The target is a putative esterase from Eubacteriales.

Target sequence: MIHETTLRARYGETDQMGIIYHPNYYVYFEIGRTEFLREMGGMSYKDMEDAGIMLPIVETHCRYRIPARYDDCLIVKTGIKDMTVARISFSYQLVRAEDGEILAEGETVSAFTNKEGRPVNLKKFNPEIYDKLFSFKTKAV

Starting nanobody, numbered sequentially along the chain: QVQLVESGGGLVQAEGSLRLSCLVSGDLVLFATYGWYRQAPGKQREFVARIVSSTLSAYADSVRGRFTISKDNSKKTLYLQMGSLQPEDTAVYYCRLEQERDYWGQGTQVTVSS

Here is the predicted structure of the unmutated complex.
């Protein structure tokens, strides 16, 4: 399952080189991940927290291919790459809407924890949420 | 491994239409970019069309308004509907899929007679 989020790169997100500053790509990925959960999972990130499930990031990766620039219309393509009872990985592709060029590719890995930050087995802790998220592990097509 | 097989090329008169098909098989990853390219004799391969998103496609200026790219996920087939064909559209047309690497089909010849 792939979710597509559209956003516009902003003037304030640029760096001294006149391109989008590299950490802002992770903000774009966060927007995509949050909207994926809302639309595909039927629950916001906040709803998951209210159910006692936290999703701390344990790894991030980004490969920068073509610089994004101020005022580019960007599409963040987001999907679940992999999921276990303990972790969930999201994959991202940042695409420029005008020409379809791939600007960046990314991945984030989150652990499932309770509110105290202790790891949980999500299938045991909340089988309904686990089964829902697992159903959205997508094959490309 | 991914395989791309083009079909639907042939000889057509100017102002005619053709529909190219590209059957996609093999192991696809989460993100794949689908497009059409062409190569006329003695020229470099050039971009024709690309699917950008679920709602957007991009086209080379030379084909904009005459060609339409689409994909049927249930048939695993990428299409290029070509209308108002001109002799300058004569080329070998290639299906391209980009994921962890570029995959190309064998090509299908399109010849537009005047």

All structures and binding effects described here were computed, and none has been checked by experiment.

Trial 1 made Leu28Tyr in the binder's CDR1, with Ser53Glu and Leu56Lys in CDR2. Leu28 had rested against target Ala140 and Val141, Ser53 had grazed Glu4, Ile75 and Lys77, and Leu56 had leaned on Ala97. The modelled interaction became much weaker, and the starting design remained the current lead. No reliable binding position emerged. A new negative charge beside target Glu4 may have been unwelcome, but the mutations were not tested separately.

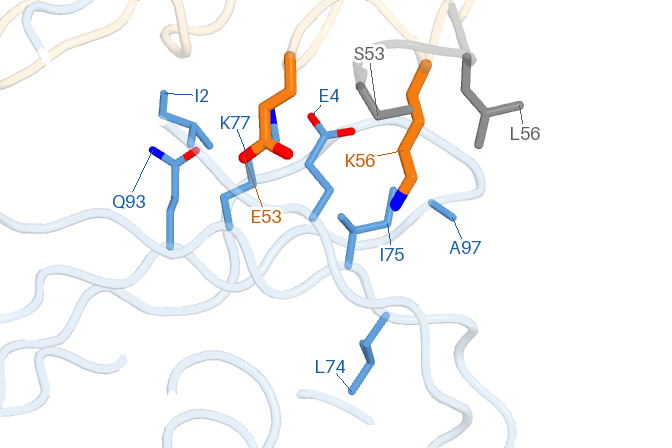
Ser53Glu and Leu56Lys, overlaid on the earlier pose near target Glu4, Ile75, Lys77 and Ala97, with old side chains gray, new ones orange and target residues blue. Throughout, dashed lines are the polar contacts of just the one model drawn; the discussion ignores those that don't recur across predictions.

Trial 2 tested Thr33Gln in CDR1, where threonine had only brushed target Gln93 and Ile102. The modelled interaction grew stronger, and this became the current lead. Gln33 hydrogen-bonded to the backbone of target Gly100 and packed against Ile102, although binder Leu28 lost its packing on Ala140. The longer side chain probably let an amide reach a loop that threonine could scarcely touch.

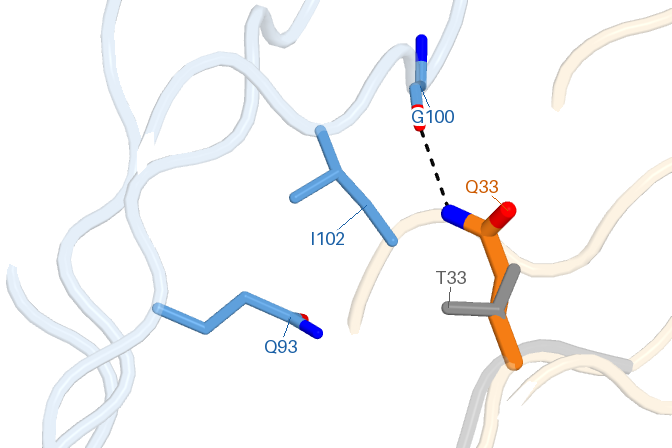
Thr33Gln beside target Gln93, Gly100 and Ile102.

Trial 3 paired Val29Glu in CDR1 with Leu56Lys. Val29 had skimmed target Ala140, and Leu56 had packed on Ala97. The pair was superior by the score, so both were carried forward. Glu29 remained peripheral, while Lys56 touched target Glu98 as well as Ala97. Lysine offers a hydrocarbon stem and a positive tip, which plausibly suited this acidic loop, though no salt bridge appeared and either mutation could have supplied the gain.

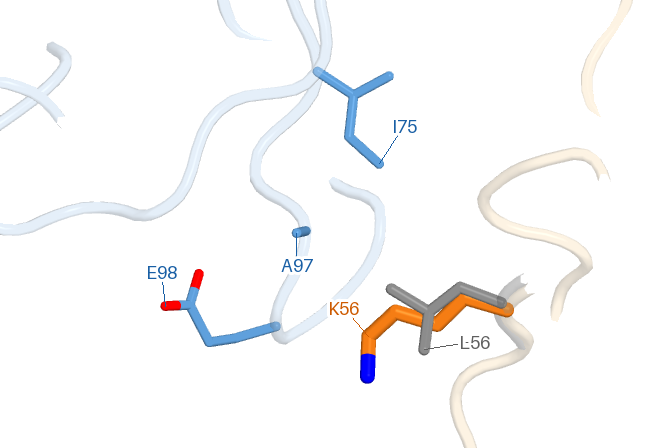
Leu56Lys near target Ile75, Ala97 and Glu98.

Trial 4 introduced Ala32Pro in CDR1, Ala58Leu in CDR2 and Glu100Ser in CDR3. Only Ala58 had made a steady contact, with target Asp99. The modelled interaction strengthened, and all three joined the current lead. Leu58 still met Asp99, Pro32 had no steady partner, and Ser100 grazed target Arg63 and Glu105. Binder Leu30 gained packing on Lys81, and binder Gln99 a backbone hydrogen bond to Arg65. Meanwhile, binder Tyr34, Val52 and Lys56 lost contacts with Val141, Ala97 and Glu98, respectively. Proline may have stiffened CDR1, or serine relieved repulsion near Glu105, but the credit could not be divided.

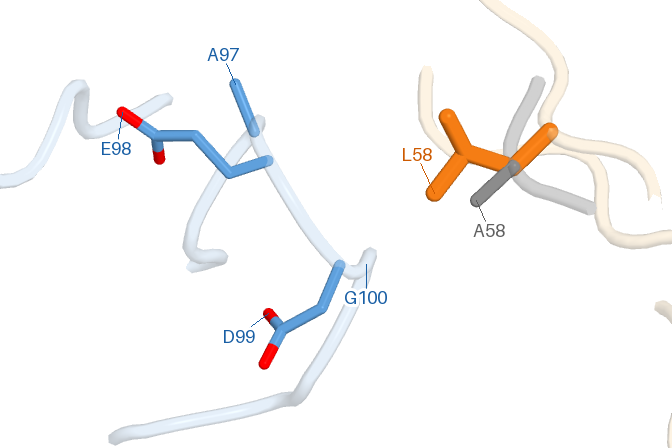
Ala58Leu beside the target loop from Ala97 to Gly100.

Trial 5 made Arg50Leu and Ser54Asn in CDR2. Arg50 had hydrogen-bonded to the backbone of target Asp99 and packed on Gly100, while Ser54 had bonded to Glu4 through both backbone and side chain. The modelled interaction was essentially unchanged, and the current lead stayed. Leu50 kept only the Gly100 contact, whereas Asn54 preserved the bonds to Glu4 and added packing. Binder Leu28 and Tyr34 also regained contacts at the target's C-terminal tail, so gains may have offset losses.

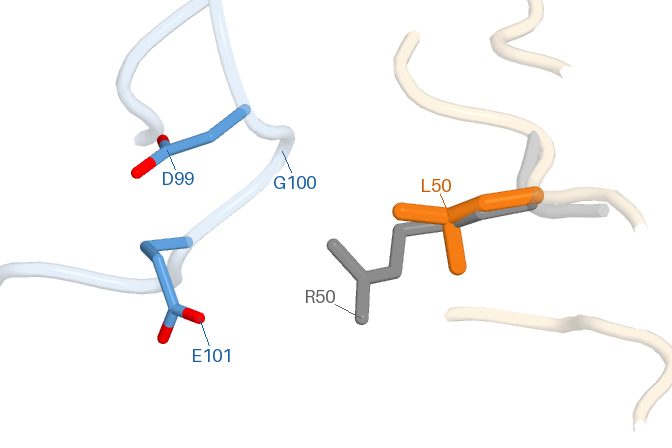
Arg50Leu near target Asp99, Gly100 and Glu101.

Trial 6 combined Phe31Gln in CDR1, Lys56Met in CDR2 and Gln99Glu in CDR3. Phe31 had lain against target Ile2, Lys77, Thr78, Ser91, Tyr92 and Gln93, with a backbone hydrogen bond to Gln93. Lys56 had touched Ala97, and Gln99 had bonded to Arg65. The variant was far inferior by the score and was discarded. It could not be placed on the target with confidence. Replacing a broadly packed aromatic ring with a polar amide was a likely cause, though the other mutations may have contributed.

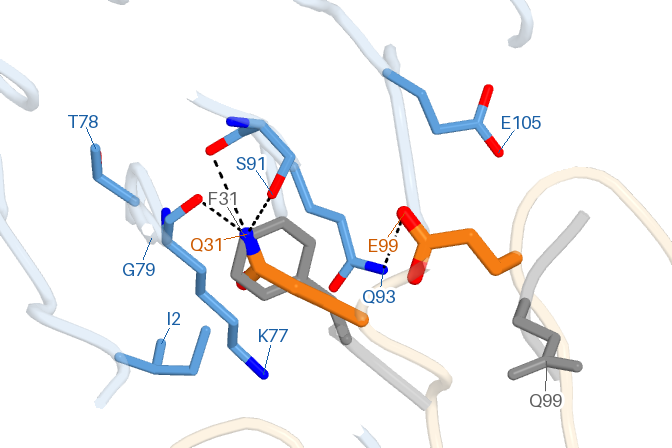
Phe31Gln and Gln99Glu with target Ile2, Lys77, Ser91, Gln93 and Glu105.

Trial 7 brought Leu28Pro and Tyr34His to CDR1 and Val52Trp to CDR2. Leu28 had grazed target Val141, Tyr34 had no steady partner, and Val52 had packed on Gly100 while its backbone bonded to Lys77. The modelled interaction weakened sharply, and the mutations were dropped. Pro28 packed on Val141, His34 stayed unengaged, and Trp52 added contacts with Val95, Ala97 and Asp99. However, binder Arg50 and Leu58 lost packing on that target loop, and binder Glu98 lost its salt bridge to Arg65. The bulky indole may have made its contacts by displacing its neighbours.

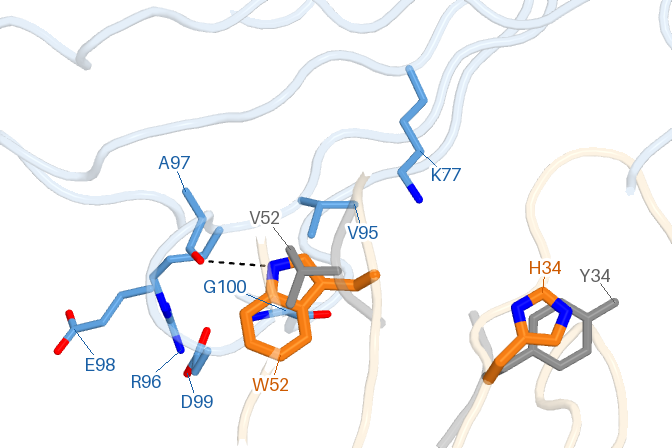
Val52Trp and Tyr34His with target Lys77 and the stretch from Val95 to Gly100.

Trial 8 changed CDR1 through Leu28Asp, Glu29His and Tyr34Ile. Of the old residues, only Leu28 had a contact, a faint one with target Val141. By the score, this design fell far below the current lead. Asp28 and His29 merely brushed the target's tail, and Ile34 found no steady partner. Binder Asn73 gained packing on Val141, but binder Arg50 and Glu98 lost theirs on Gly100 and Ile102. The mutated positions may have shaped the binding loops despite touching little themselves.

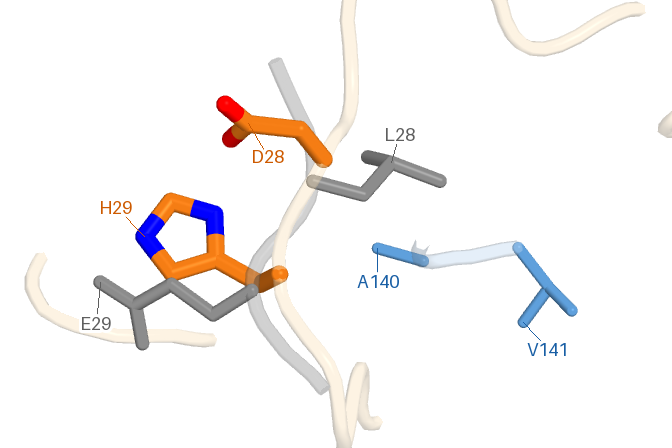
Leu28Asp and Glu29His near target Ala140 and Val141.

Trial 9 tested Leu28Ile and Ser54His, replacing the leucine that grazed target Val141 and the serine bonded to Glu4. The modelled interaction got weaker, and neither was kept. Ile28 packed on Ala140, and His54 retained the Glu4 bonds and added packing, while binder Leu30 left Gly79. The contacts did not explain the decline, since similar shifts had been tolerated in trial 5.

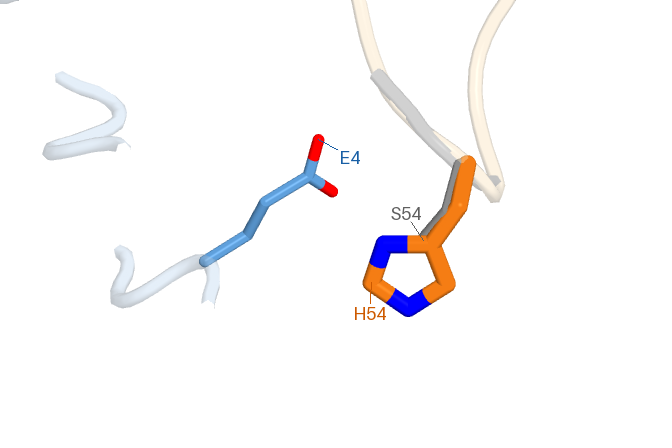
Ser54His beside target Glu4.

Trial 10 made Leu58Tyr alone, where leucine had packed on target Asp99. Tyrosine proved inferior by the score, so leucine stayed. Tyr58 still met Asp99 and contacts with the target's tail returned, but binder Lys56 lost Ala97 and binder Leu30 lost Gly79. The larger, rigid ring probably fitted less well beside the target loop.

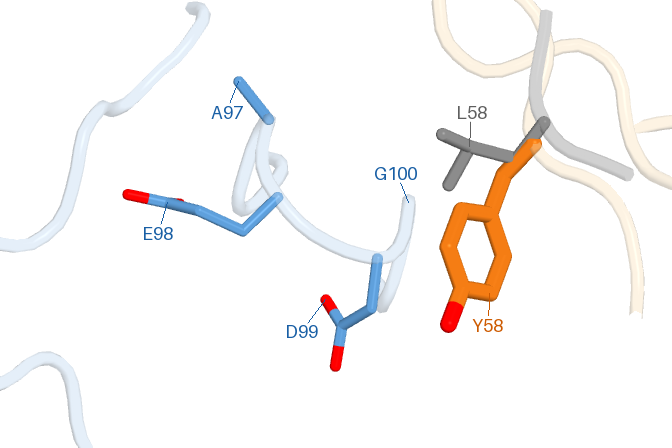
Leu58Tyr beside target Ala97, Glu98, Asp99 and Gly100.

Trial 11 paired Pro32Trp with Lys56Leu. Pro32 had no steady target contact, and Lys56 had rested on target Ala97. A weaker modelled interaction left the current lead in place. Leu56 kept Ala97 and Trp32 found no partner, but binder Leu30 lost Lys81 and binder Phe31 lost its backbone bond to Gln93. Removing proline may have loosened these CDR1 neighbours, although losing lysine's charge could also have mattered.

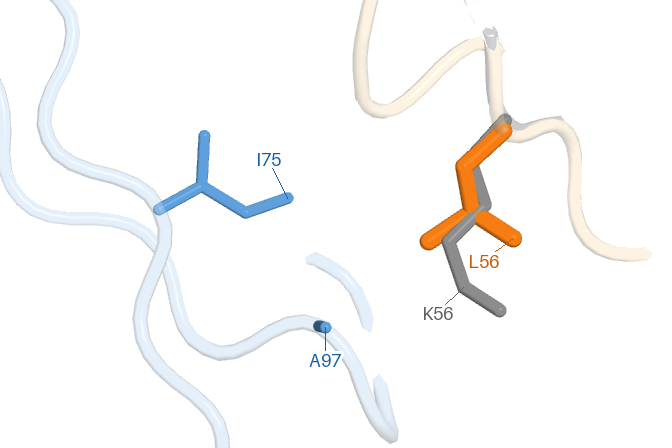
Lys56Leu near target Ile75 and Ala97.

Trial 12 combined Pro32Glu with Val52Trp. The proline had lacked a steady partner, and the valine had contacted target Lys77 and Gly100. The result was greatly inferior by the score and was set aside. No dependable pose was found. Crowding by tryptophan would fit both this result and trial 7, though Val52Trp was never tested alone.

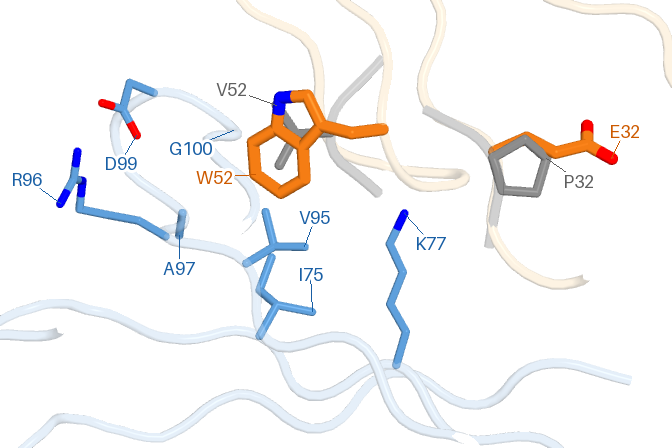
Val52Trp and Pro32Glu with target Ile75, Lys77, Val95, Ala97 and Gly100.

Trial 13 made Phe31Met and Arg50His. Phe31 had covered the target patch around Lys77 and Gln93, and Arg50 had engaged Asp99 and Gly100. The modelled interaction weakened, and the current lead was retained. Met31 kept all of phenylalanine's partners, while His50 traded arginine's contacts for a hydrogen bond to the Gly100 backbone. Flexible methionine may have filled the patch less snugly than a ring, or histidine may have suited the acidic loop less well.

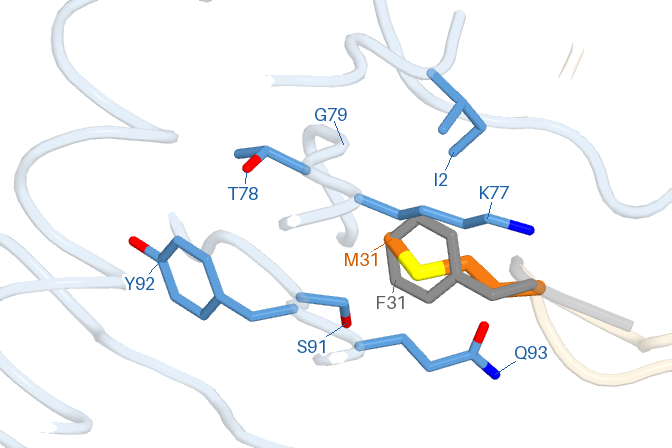
Phe31Met against target Ile2, Lys77 to Gly79, and Ser91 to Gln93.

Trial 14 tested Leu30Ile in CDR1, where leucine had packed on target Gly79 and Lys81. The two designs were about level by the score, and leucine was kept. Ile30 held Lys81 and exchanged Gly79 for Thr138. This site apparently accepted either branching pattern in a hydrophobic side chain of this size.

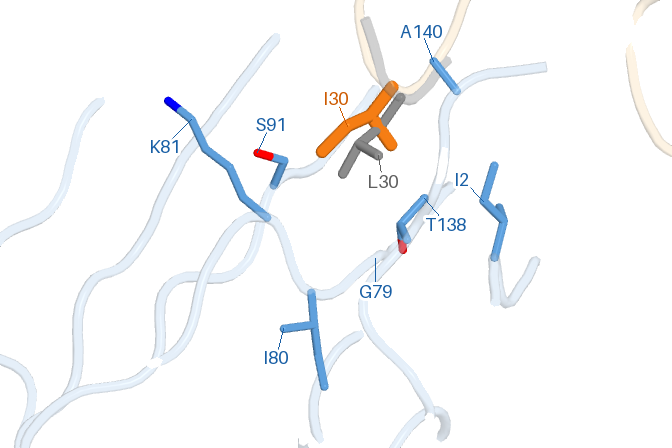
Leu30Ile near target Gly79, Lys81 and Thr138.

Trial 15 introduced Leu30Gln, Thr55His and Leu58Phe. Leu30 had contacted target Gly79 and Lys81, Thr55 in CDR2 had brushed Glu4, and Leu58 had met Asp99. The modelled interaction became far weaker, so none was adopted. Gln30 hydrogen-bonded to Ser91, Thr138 and the Ile80 backbone, and His55 had no steady contact. Phe58 spread from Ala97 to Gly100, while binder Lys56 lost Ala97, as it had with Tyr58. The new hydrogen bonds may not have repaid the cost of burying a polar group, and the ring may have crowded its neighbour.

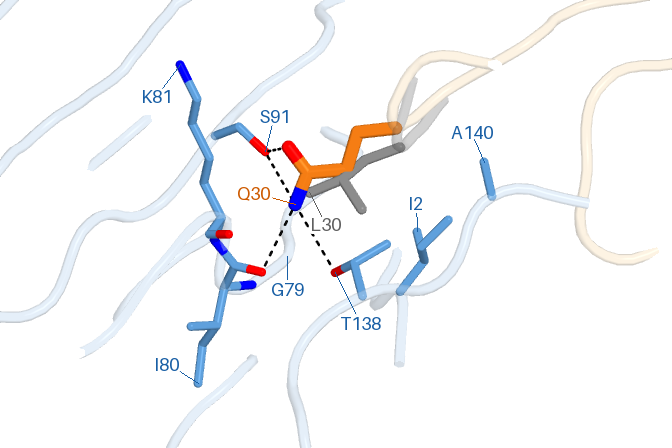
Leu30Gln near target Ile80, Ser91 and Thr138.

Trial 16 made Ser53Thr in CDR2 and Glu98Asp in CDR3. Ser53 had grazed target Glu4, Ile75 and Lys77, while binder Glu98 had formed a salt bridge with Arg65 and packed on Ile102. The modelled interaction held roughly steady, and the current lead stood. Thr53 packed on Glu4 and Ile75, and Asp98 preserved both of glutamate's contacts. The shorter acid apparently still reached its partners.

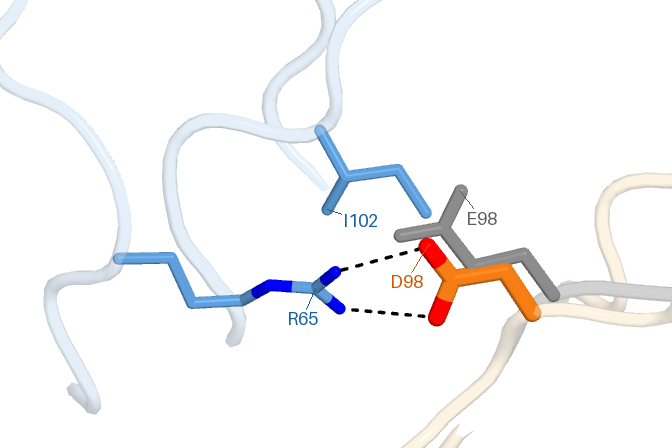
Glu98Asp with target Arg65 and Ile102.

Trial 17 paired Glu29Ile with Arg50Leu. Glu29 had no steady partner, and Arg50 had contacted target Asp99 and Gly100. The variant was far inferior by the score and was rejected. Its position on the target was uncertain. Because Leu50 had been tolerated alongside Asn54, either Glu29 mattered indirectly or Asn54 had masked the cost of losing arginine.

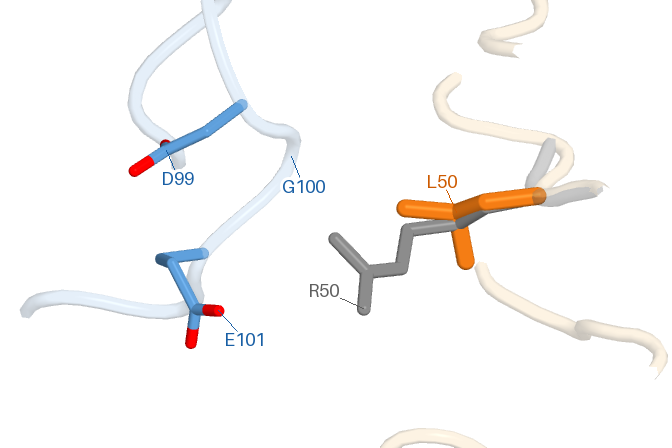
Arg50Leu, overlaid on the earlier pose near target Asp99, Gly100 and Glu101.

The best design was the one from trial 4, carrying Val29Glu, Ala32Pro, Thr33Gln, Leu56Lys, Ala58Leu and Glu100Ser. Its modelled interaction was far stronger than the starting design's, and its interface was confidently predicted.

Final nanobody sequence: QVQLVESGGGLVQAEGSLRLSCLVSGDLELFPQYGWYRQAPGKQREFVARIVSSTKSLYADSVRGRFTISKDNSKKTLYLQMGSLQPEDTAVYYCRLEQSRDYWGQGTQVTVSS

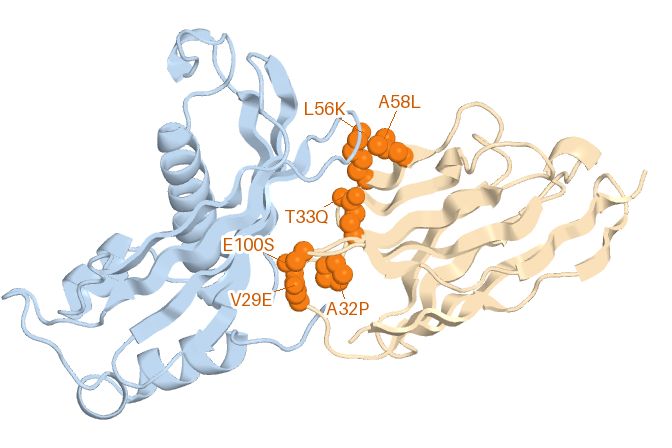
The final complex, with the target pale blue, the binder pale orange and side chains that differ from the start as orange spheres.

On the target's strands, the predictions favored phenylalanine at binder position 31, covering the patch around Lys77 and Gln93, with leucine or isoleucine at 30. They also favored compact valine at 52, its backbone bonded to Lys77, and serine or asparagine at 54 to hydrogen-bond with Glu4. Along the target loop from Ala97 to Ile102, glutamine at 33 had the clearest support, accompanied by arginine at 50, lysine at 56 and leucine at 58. Either acid at binder position 98 paired with target Arg65.

The predictions argued against aromatic rings at binder position 58 and, less directly, against tryptophan at 52 and glutamine at 30 or 31. Binder Leu28, Glu29 and Pro32 touched little, yet every variant that replaced one had weaker predicted binding, always with other mutations present. Overall, the models favored side chains that reached the target without disturbing their neighbours, and extra contacts alone were a poor guide.